Scientist: The target is a winged helix-turn-helix transcriptional regulator from Gammaproteobacteria.

Target sequence: MTMNAQQFPYDVYDDRCPTRDVLARLADKWALLVLGRLEKGPVRFNHLKRDIRGVTQKMLTQTLRKLERDGYISRKVYATVPITVEYHLTQLGKTLTDTITVMACWVEDNMDAIRQAQIVFDTRLGQNSGS

Starting minibinder: SLEEKLKYAKASKQSYQDYMLMLMALAEIRINQLEKNPGDEEAAKKAKELKEYLKFMEEKFKKTTKEYEEYIAELEKLVNQ

All structures and outcomes here are predictions, with no binding measurements behind them.

The first mutation is F56W, in the binder's second helix, where Phe56 rests against the target's Arg115 and Ile119. Is this mutant predicted to strengthen or weaken binding?

Colleague: Predicted to strengthen it, so F56W joins the best design so far. Trp56 lies against the target's Arg115 and Gln118, and its broader ring probably covers more of those long side chains.

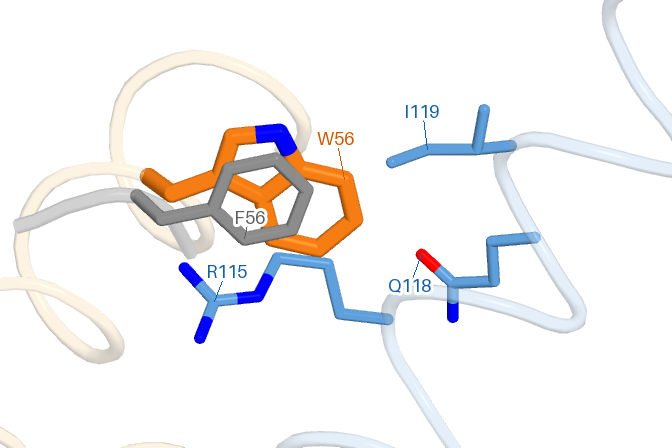
F56W, with the old side chain in gray, the new one in orange, and target Arg115, Gln118 and Ile119 in blue. In every panel, a dashed line is a polar contact in that particular model; the description keeps to bonds found in a majority of the models.

Scientist: W56M replaces that tryptophan on target Arg115 and Gln118 with methionine. Keep or toss, binding-wise?

Colleague: Toss; predicted binding becomes far worse. The mutant has no reliable placement on the target. A flexible chain may be a poor substitute for a broad, rigid ring.

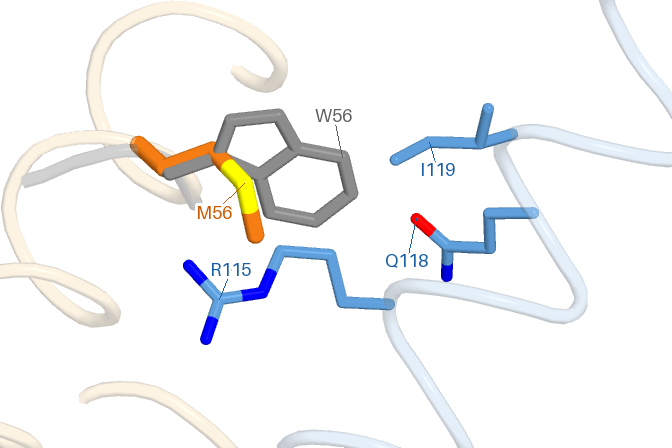
W56M overlaid on the earlier design's pose, with target Arg115, Gln118 and Ile119.

Scientist: W56H exchanges the same tryptophan for histidine. Is this mutant predicted to be the better binder?

Colleague: No, predicted far worse, so Trp56 stays. No dependable binding arrangement emerges. Histidine is smaller and more polar than phenylalanine or tryptophan, suggesting that the ring needs to be large and hydrophobic.

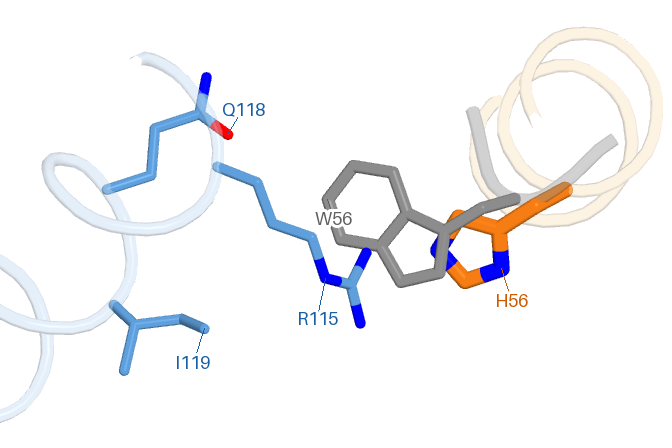
W56H beside target Arg115, Gln118 and Ile119.

Scientist: Ala27, in the binder's first helix, only grazes target Val107. Tell me what A27F does to affinity.

Colleague: It lowers predicted affinity sharply, and alanine stays. The complex cannot be modelled with confidence, perhaps because there is too little room for a ring here.

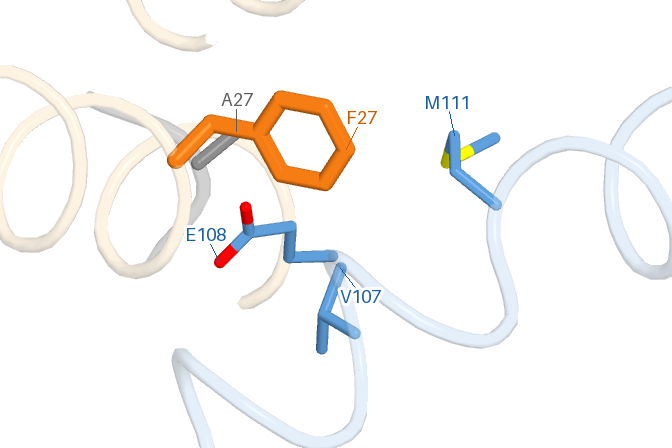
A27F near target Val107, Glu108 and Met111.

Scientist: E49I and L50A come together in the binder's second helix. Glu49 brushes target Met111, while Leu50 sits against target Glu108 and Met111. Is the pair predicted to strengthen or weaken binding?

Colleague: Predicted to weaken it, so neither is kept. Ile49 finds no consistent contact, Ala50 hardly reaches Met111, and binder Lys36 leaves target Lys40. Losing leucine's packing is a plausible cause, though this mutant alone cannot separate the mutations.

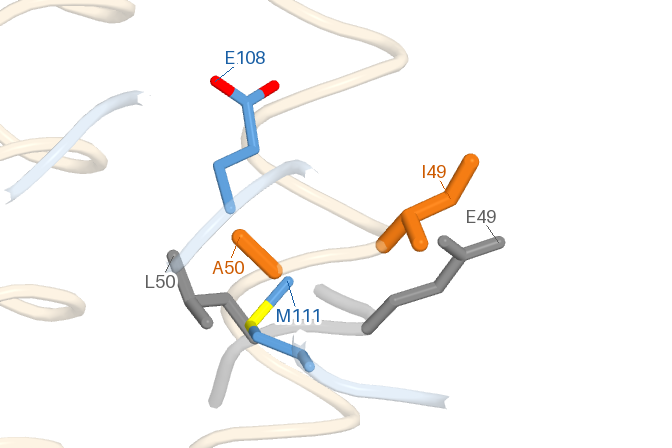
E49I and L50A with target Glu108 and Met111.

Scientist: In the binder's first helix, Ala25 nestles against target Lys29, Leu32 and Leu33, and Ala27 just reaches target Val107. A25Y with A27Y: keep or toss?

Colleague: Toss; computed binding is much worse, with no trustworthy bound structure. Either tyrosine, or both, could crowd the helix away from the target.

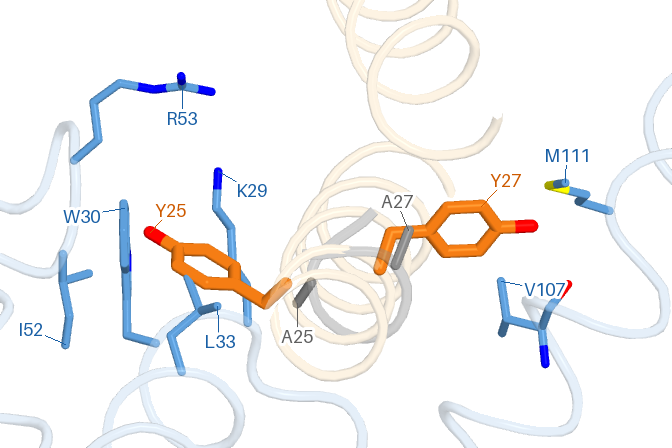
A25Y and A27Y overlaid on the earlier design's pose, with target residues including Lys29, Leu33, Val107 and Met111.

Scientist: Now E49I alone, replacing the glutamate that brushes target Met111. Is it predicted to bind better than the best design so far?

Colleague: No, predicted comparable, and Glu49 stays. Ile49 does settle against Met111, without evident benefit. That points to L50A as the likely source of the earlier pair's loss.

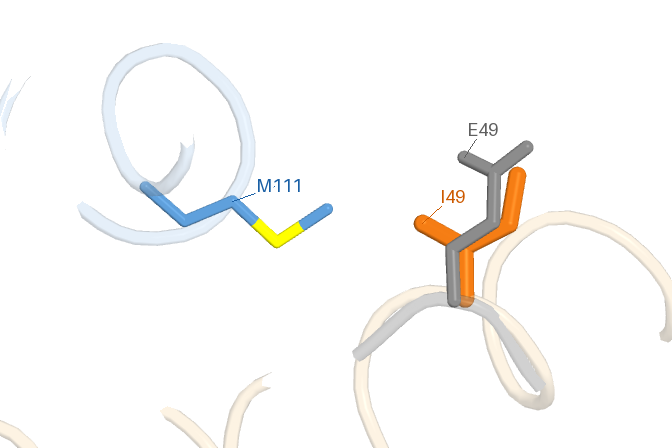
E49I next to target Met111.

Scientist: Tyr53, in the binder's second helix, leans on target Met111 and Arg115. What does Y53F do to affinity?

Colleague: It raises predicted affinity, and Y53F is carried forward with F56W. Phe53 keeps both contacts and adds target Val107 and Ile114. This largely hydrophobic patch probably favors a side chain without a hydroxyl, which is costly to bury without a hydrogen-bond partner.

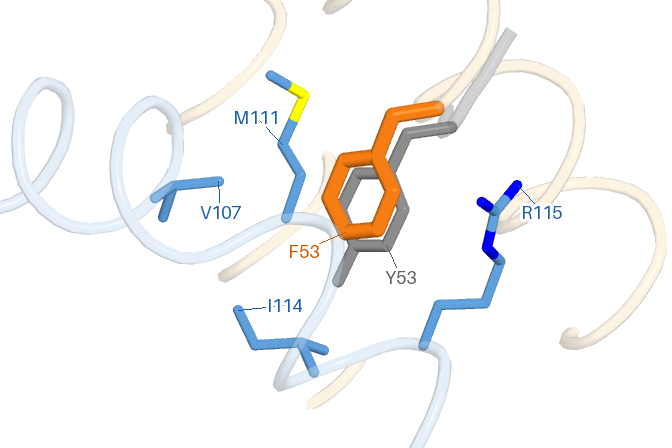
Y53F among target Val107, Met111, Ile114 and Arg115.

Scientist: The next mutant combines N32W in the first helix and K46R in the second. Binder Asn32 skims target Lys40, and binder Lys46 lies against target Glu108. Is binding predicted to strengthen or weaken?

Colleague: Predicted to strengthen, and both enter the best design so far. Trp32 covers target Leu33, Gly36 and Arg37, while binder Ile29 also gains contact with Leu33. Arg46 stays against target Glu108 and forms salt bridges to it and Asp109. The added packing, the charge pairing or both could be responsible.

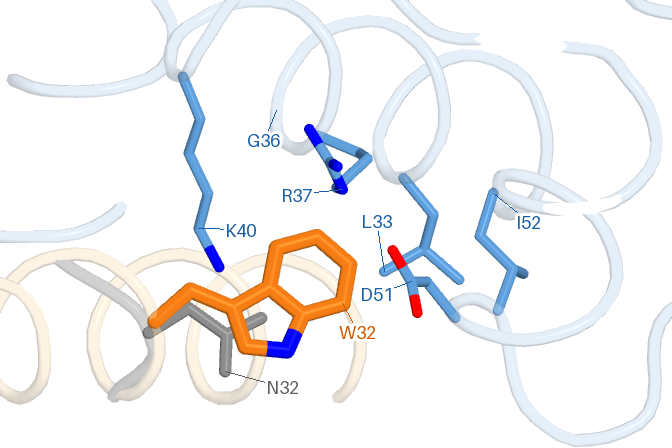
N32W with target residues including Leu33, Gly36, Arg37 and Lys40.

Scientist: Leu26, in the binder's first helix, contacts target Met103, Ala104 and Val107, while Arg46 holds those salt bridges. L26R with R46A: keep or toss?

Colleague: Toss; predicted binding falls steeply, and the binder's position becomes uncertain. The pair puts a charge into a hydrophobic patch and removes the salt bridges, and either change might be damaging.

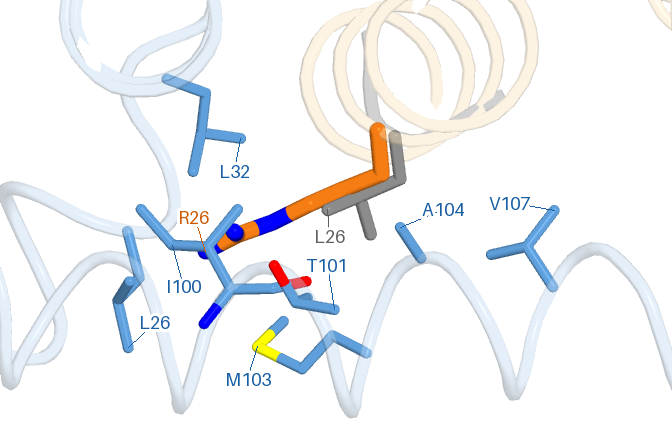
L26R overlaid on the earlier design's pose, with target residues including Met103, Ala104 and Val107.

Scientist: A27T changes the binder alanine that grazes target Val107. Is this mutant predicted to be the better binder?

Colleague: No, predicted comparable, so it isn't kept. Thr27 touches Val107 just as lightly. The position seems to accommodate a modest side chain, though not a bulky ring.

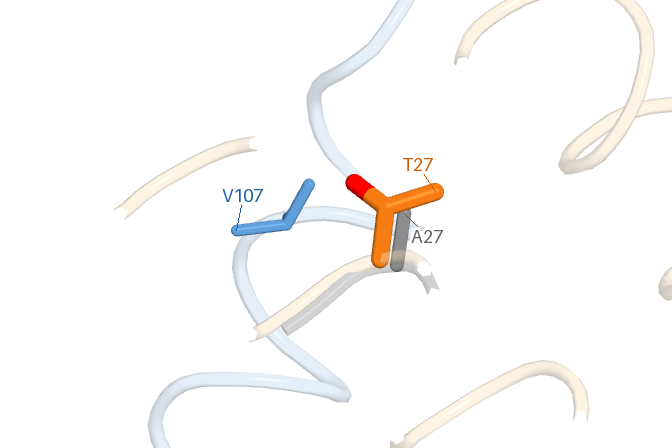
A27T beside target Val107.

Scientist: In the best design so far, Phe53 sits against target Met111, Ile114 and Arg115. Tell me what F53I does to affinity.

Colleague: It leaves predicted affinity about the same, and Phe53 stays. Ile53 meets target Met111, Asp112 and Arg115. Binder Leu23 gains target Ile114, and binder Ala27 and Met57 gain Met111. Meanwhile, binder Met20 and Trp56 lose target Gln118, and Arg46 loses its packing against target Glu108. These shifts may cancel out, suggesting that hydrophobicity matters more here than a ring.

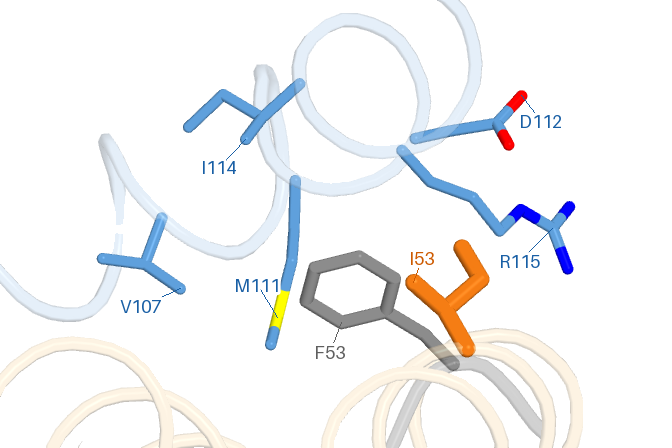
F53I among target Val107, Met111, Asp112, Ile114 and Arg115.

Scientist: E49W replaces binder Glu49, at the fringe of target Met111. Is it predicted to strengthen or weaken binding?

Colleague: Neither; predicted binding stays about the same, and the mutation is left out. Even tryptophan only brushes Met111, so this position probably contributes little.

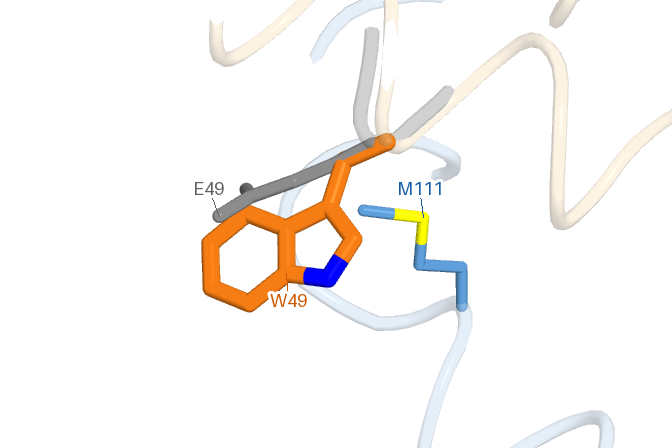
E49W near target Met111.

Scientist: Leu34, in the binder's first helix, makes glancing contact with target Glu108. L34N: keep or toss?

Colleague: Either, since predicted binding is essentially unaffected; the best design so far retains leucine. Asn34 forms a hydrogen bond to Glu108, which may merely replace bonds both groups would make with water.

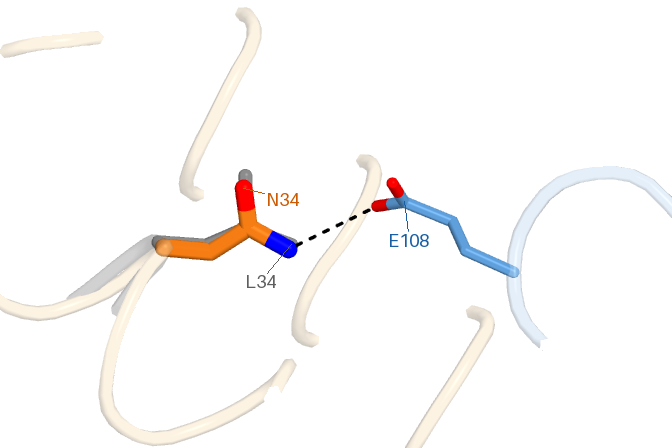
L34N beside target Glu108.

Scientist: Its neighbor Gln33 hydrogen-bonds to target Glu39 and Thr101. Is the Q33E mutant predicted to be the better binder?

Colleague: No, predicted comparable, and Gln33 stays. Glu33 loses both bonds and only skims Thr101. Those bonds apparently add little net stability.

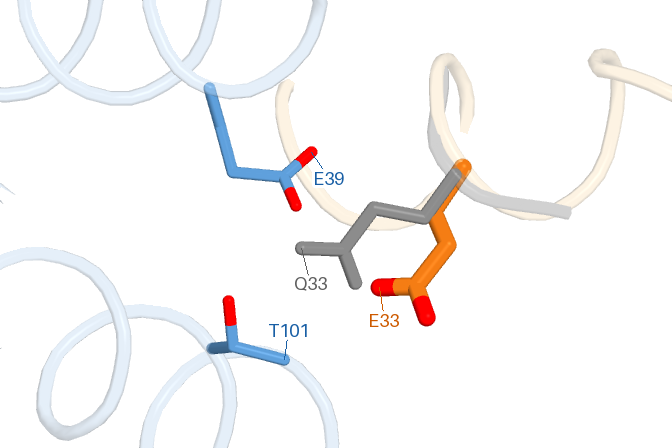
Q33E with target Glu39 and Thr101.

Scientist: Back to binder Leu26, against target Met103, Ala104 and Val107. What does L26E do to affinity?

Colleague: It lowers predicted affinity, so leucine remains. Glu26 keeps those neighbors, adds target Leu32 and hydrogen-bonds to the backbone of Ala104, while binder Gln33 loses its bond to target Glu39. The cost of burying a charge likely outweighs the new contacts, which also fits the mutant containing L26R.

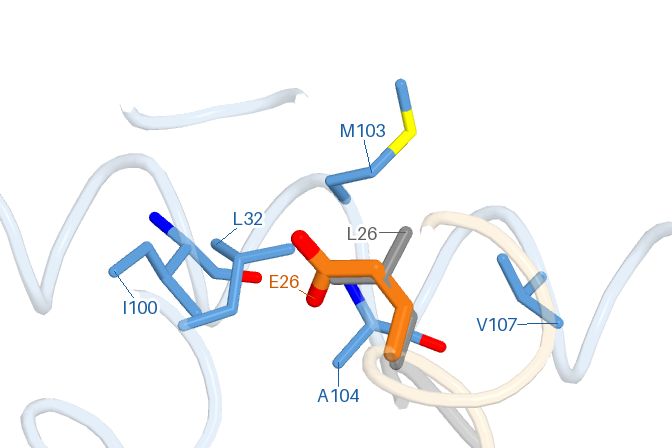
L26E among target Leu32, Ile100, Met103, Ala104 and Val107.

Scientist: Binder Ala25 now rests on target Leu32 and Leu33. Is A25L predicted to strengthen or weaken binding?

Colleague: Predicted to weaken it, so alanine stays. Leu25 contacts target Lys29 and Leu32, and binder Met22 gains the target's Ala27. However, binder Leu21 loses target Lys29, and binder Ile29 loses target Leu33 and Gly36. The extra bulk seems to disturb how the helix sits, as tyrosine may have done.

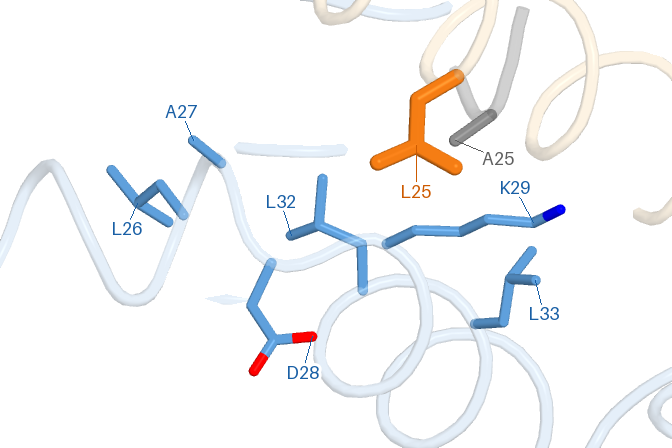
A25L with target residues including Lys29, Leu32 and Leu33.

Scientist: Met22, in the binder's first helix, touches target Leu32. M22V: keep or toss?

Colleague: Either; computed binding hardly changes, and Met22 is retained. Val22 contacts the target's Ala27 and Leu32, while binder Met20 loses target Gln118. A smaller hydrophobic side chain appears sufficient.

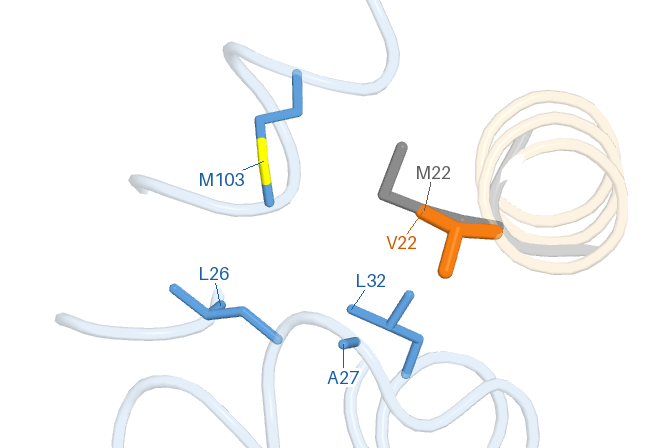
M22V near the target's Leu26, Ala27, Leu32 and Met103.

Scientist: I29L and R30A both lie in the first helix. Binder Ile29 contacts target Leu32, Leu33 and Gly36. Binder Arg30 lies along target Ala104, Cys105 and Glu108, forming a salt bridge with Glu108. Is this mutant predicted to be the better binder?

Colleague: No, predicted worse, and neither is kept. Leu29 loses Leu32, and Ala30 retains only Ala104. Binder Leu34 gains packing with Glu108 and binder Lys36 a salt bridge to target Glu39, but binder Met20 loses target Gln118, and binder Gln33 its bond to target Thr101. Arginine's missing contacts, leucine's different shape or both may explain the drop.

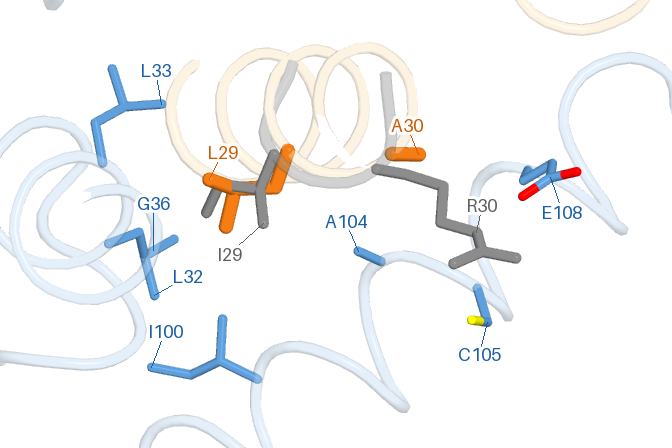
I29L and R30A with target residues including Leu32, Leu33, Gly36, Ala104, Cys105 and Glu108.

Scientist: Which design comes out best overall?

Colleague: The one carrying F56W, Y53F, N32W and K46R. It is predicted to bind far better than the starting design, and its interface is modelled with confidence.

Final sequence: SLEEKLKYAKASKQSYQDYMLMLMALAEIRIWQLEKNPGDEEAAKRAKELKEFLKWMEEKFKKTTKEYEEYIAELEKLVNQ

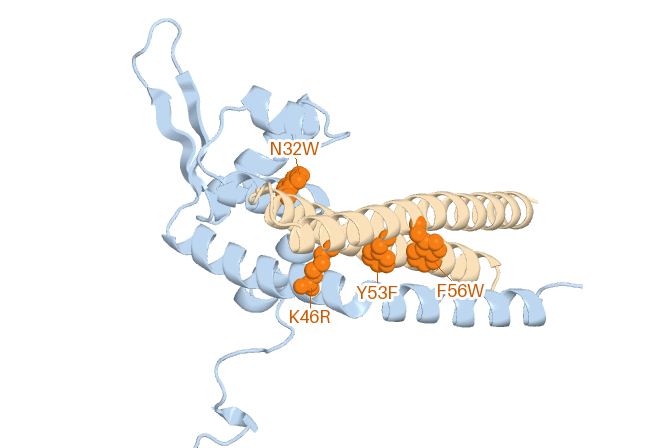
The whole final complex, with the target in pale blue, the binder in pale orange and the side chains that differ from the start as orange spheres.

Scientist: What does this target want from a binder?

Colleague: The predictions favor close hydrophobic packing from both helices, bordered by complementary charges. On the binder's first helix, that means a small Ala25 against target Leu32 and Leu33, with binder Ile29 alongside, and a nonpolar Leu26 against target Met103, Ala104 and Val107. On the second, they favor Leu50 and either phenylalanine or isoleucine at position 53, both positions meeting target Met111. Position 56 does best with a large aromatic, tryptophan, over target Arg115, Gln118 and Ile119.

Binder Arg30 and Arg46 complement the target's acidic patch at Glu108 and Asp109, and binder Trp32 covers the surface around target Gly36, although Trp32 and Arg46 show their predicted benefit only as a pair. Binder Glu58 and Lys60 form salt bridges to target Arg53 and Asp122, respectively, but no mutant tests their value.

The predictions argue against bulk at binder positions 25 and 27, charge at 26, methionine or histidine at 56, and probably trimming Leu50 or Arg30 to alanine. The substitutions tried at 22, 33, 34 and 49 make little difference on their own, so an extra contact or hydrogen bond is not enough reason to expect tighter binding.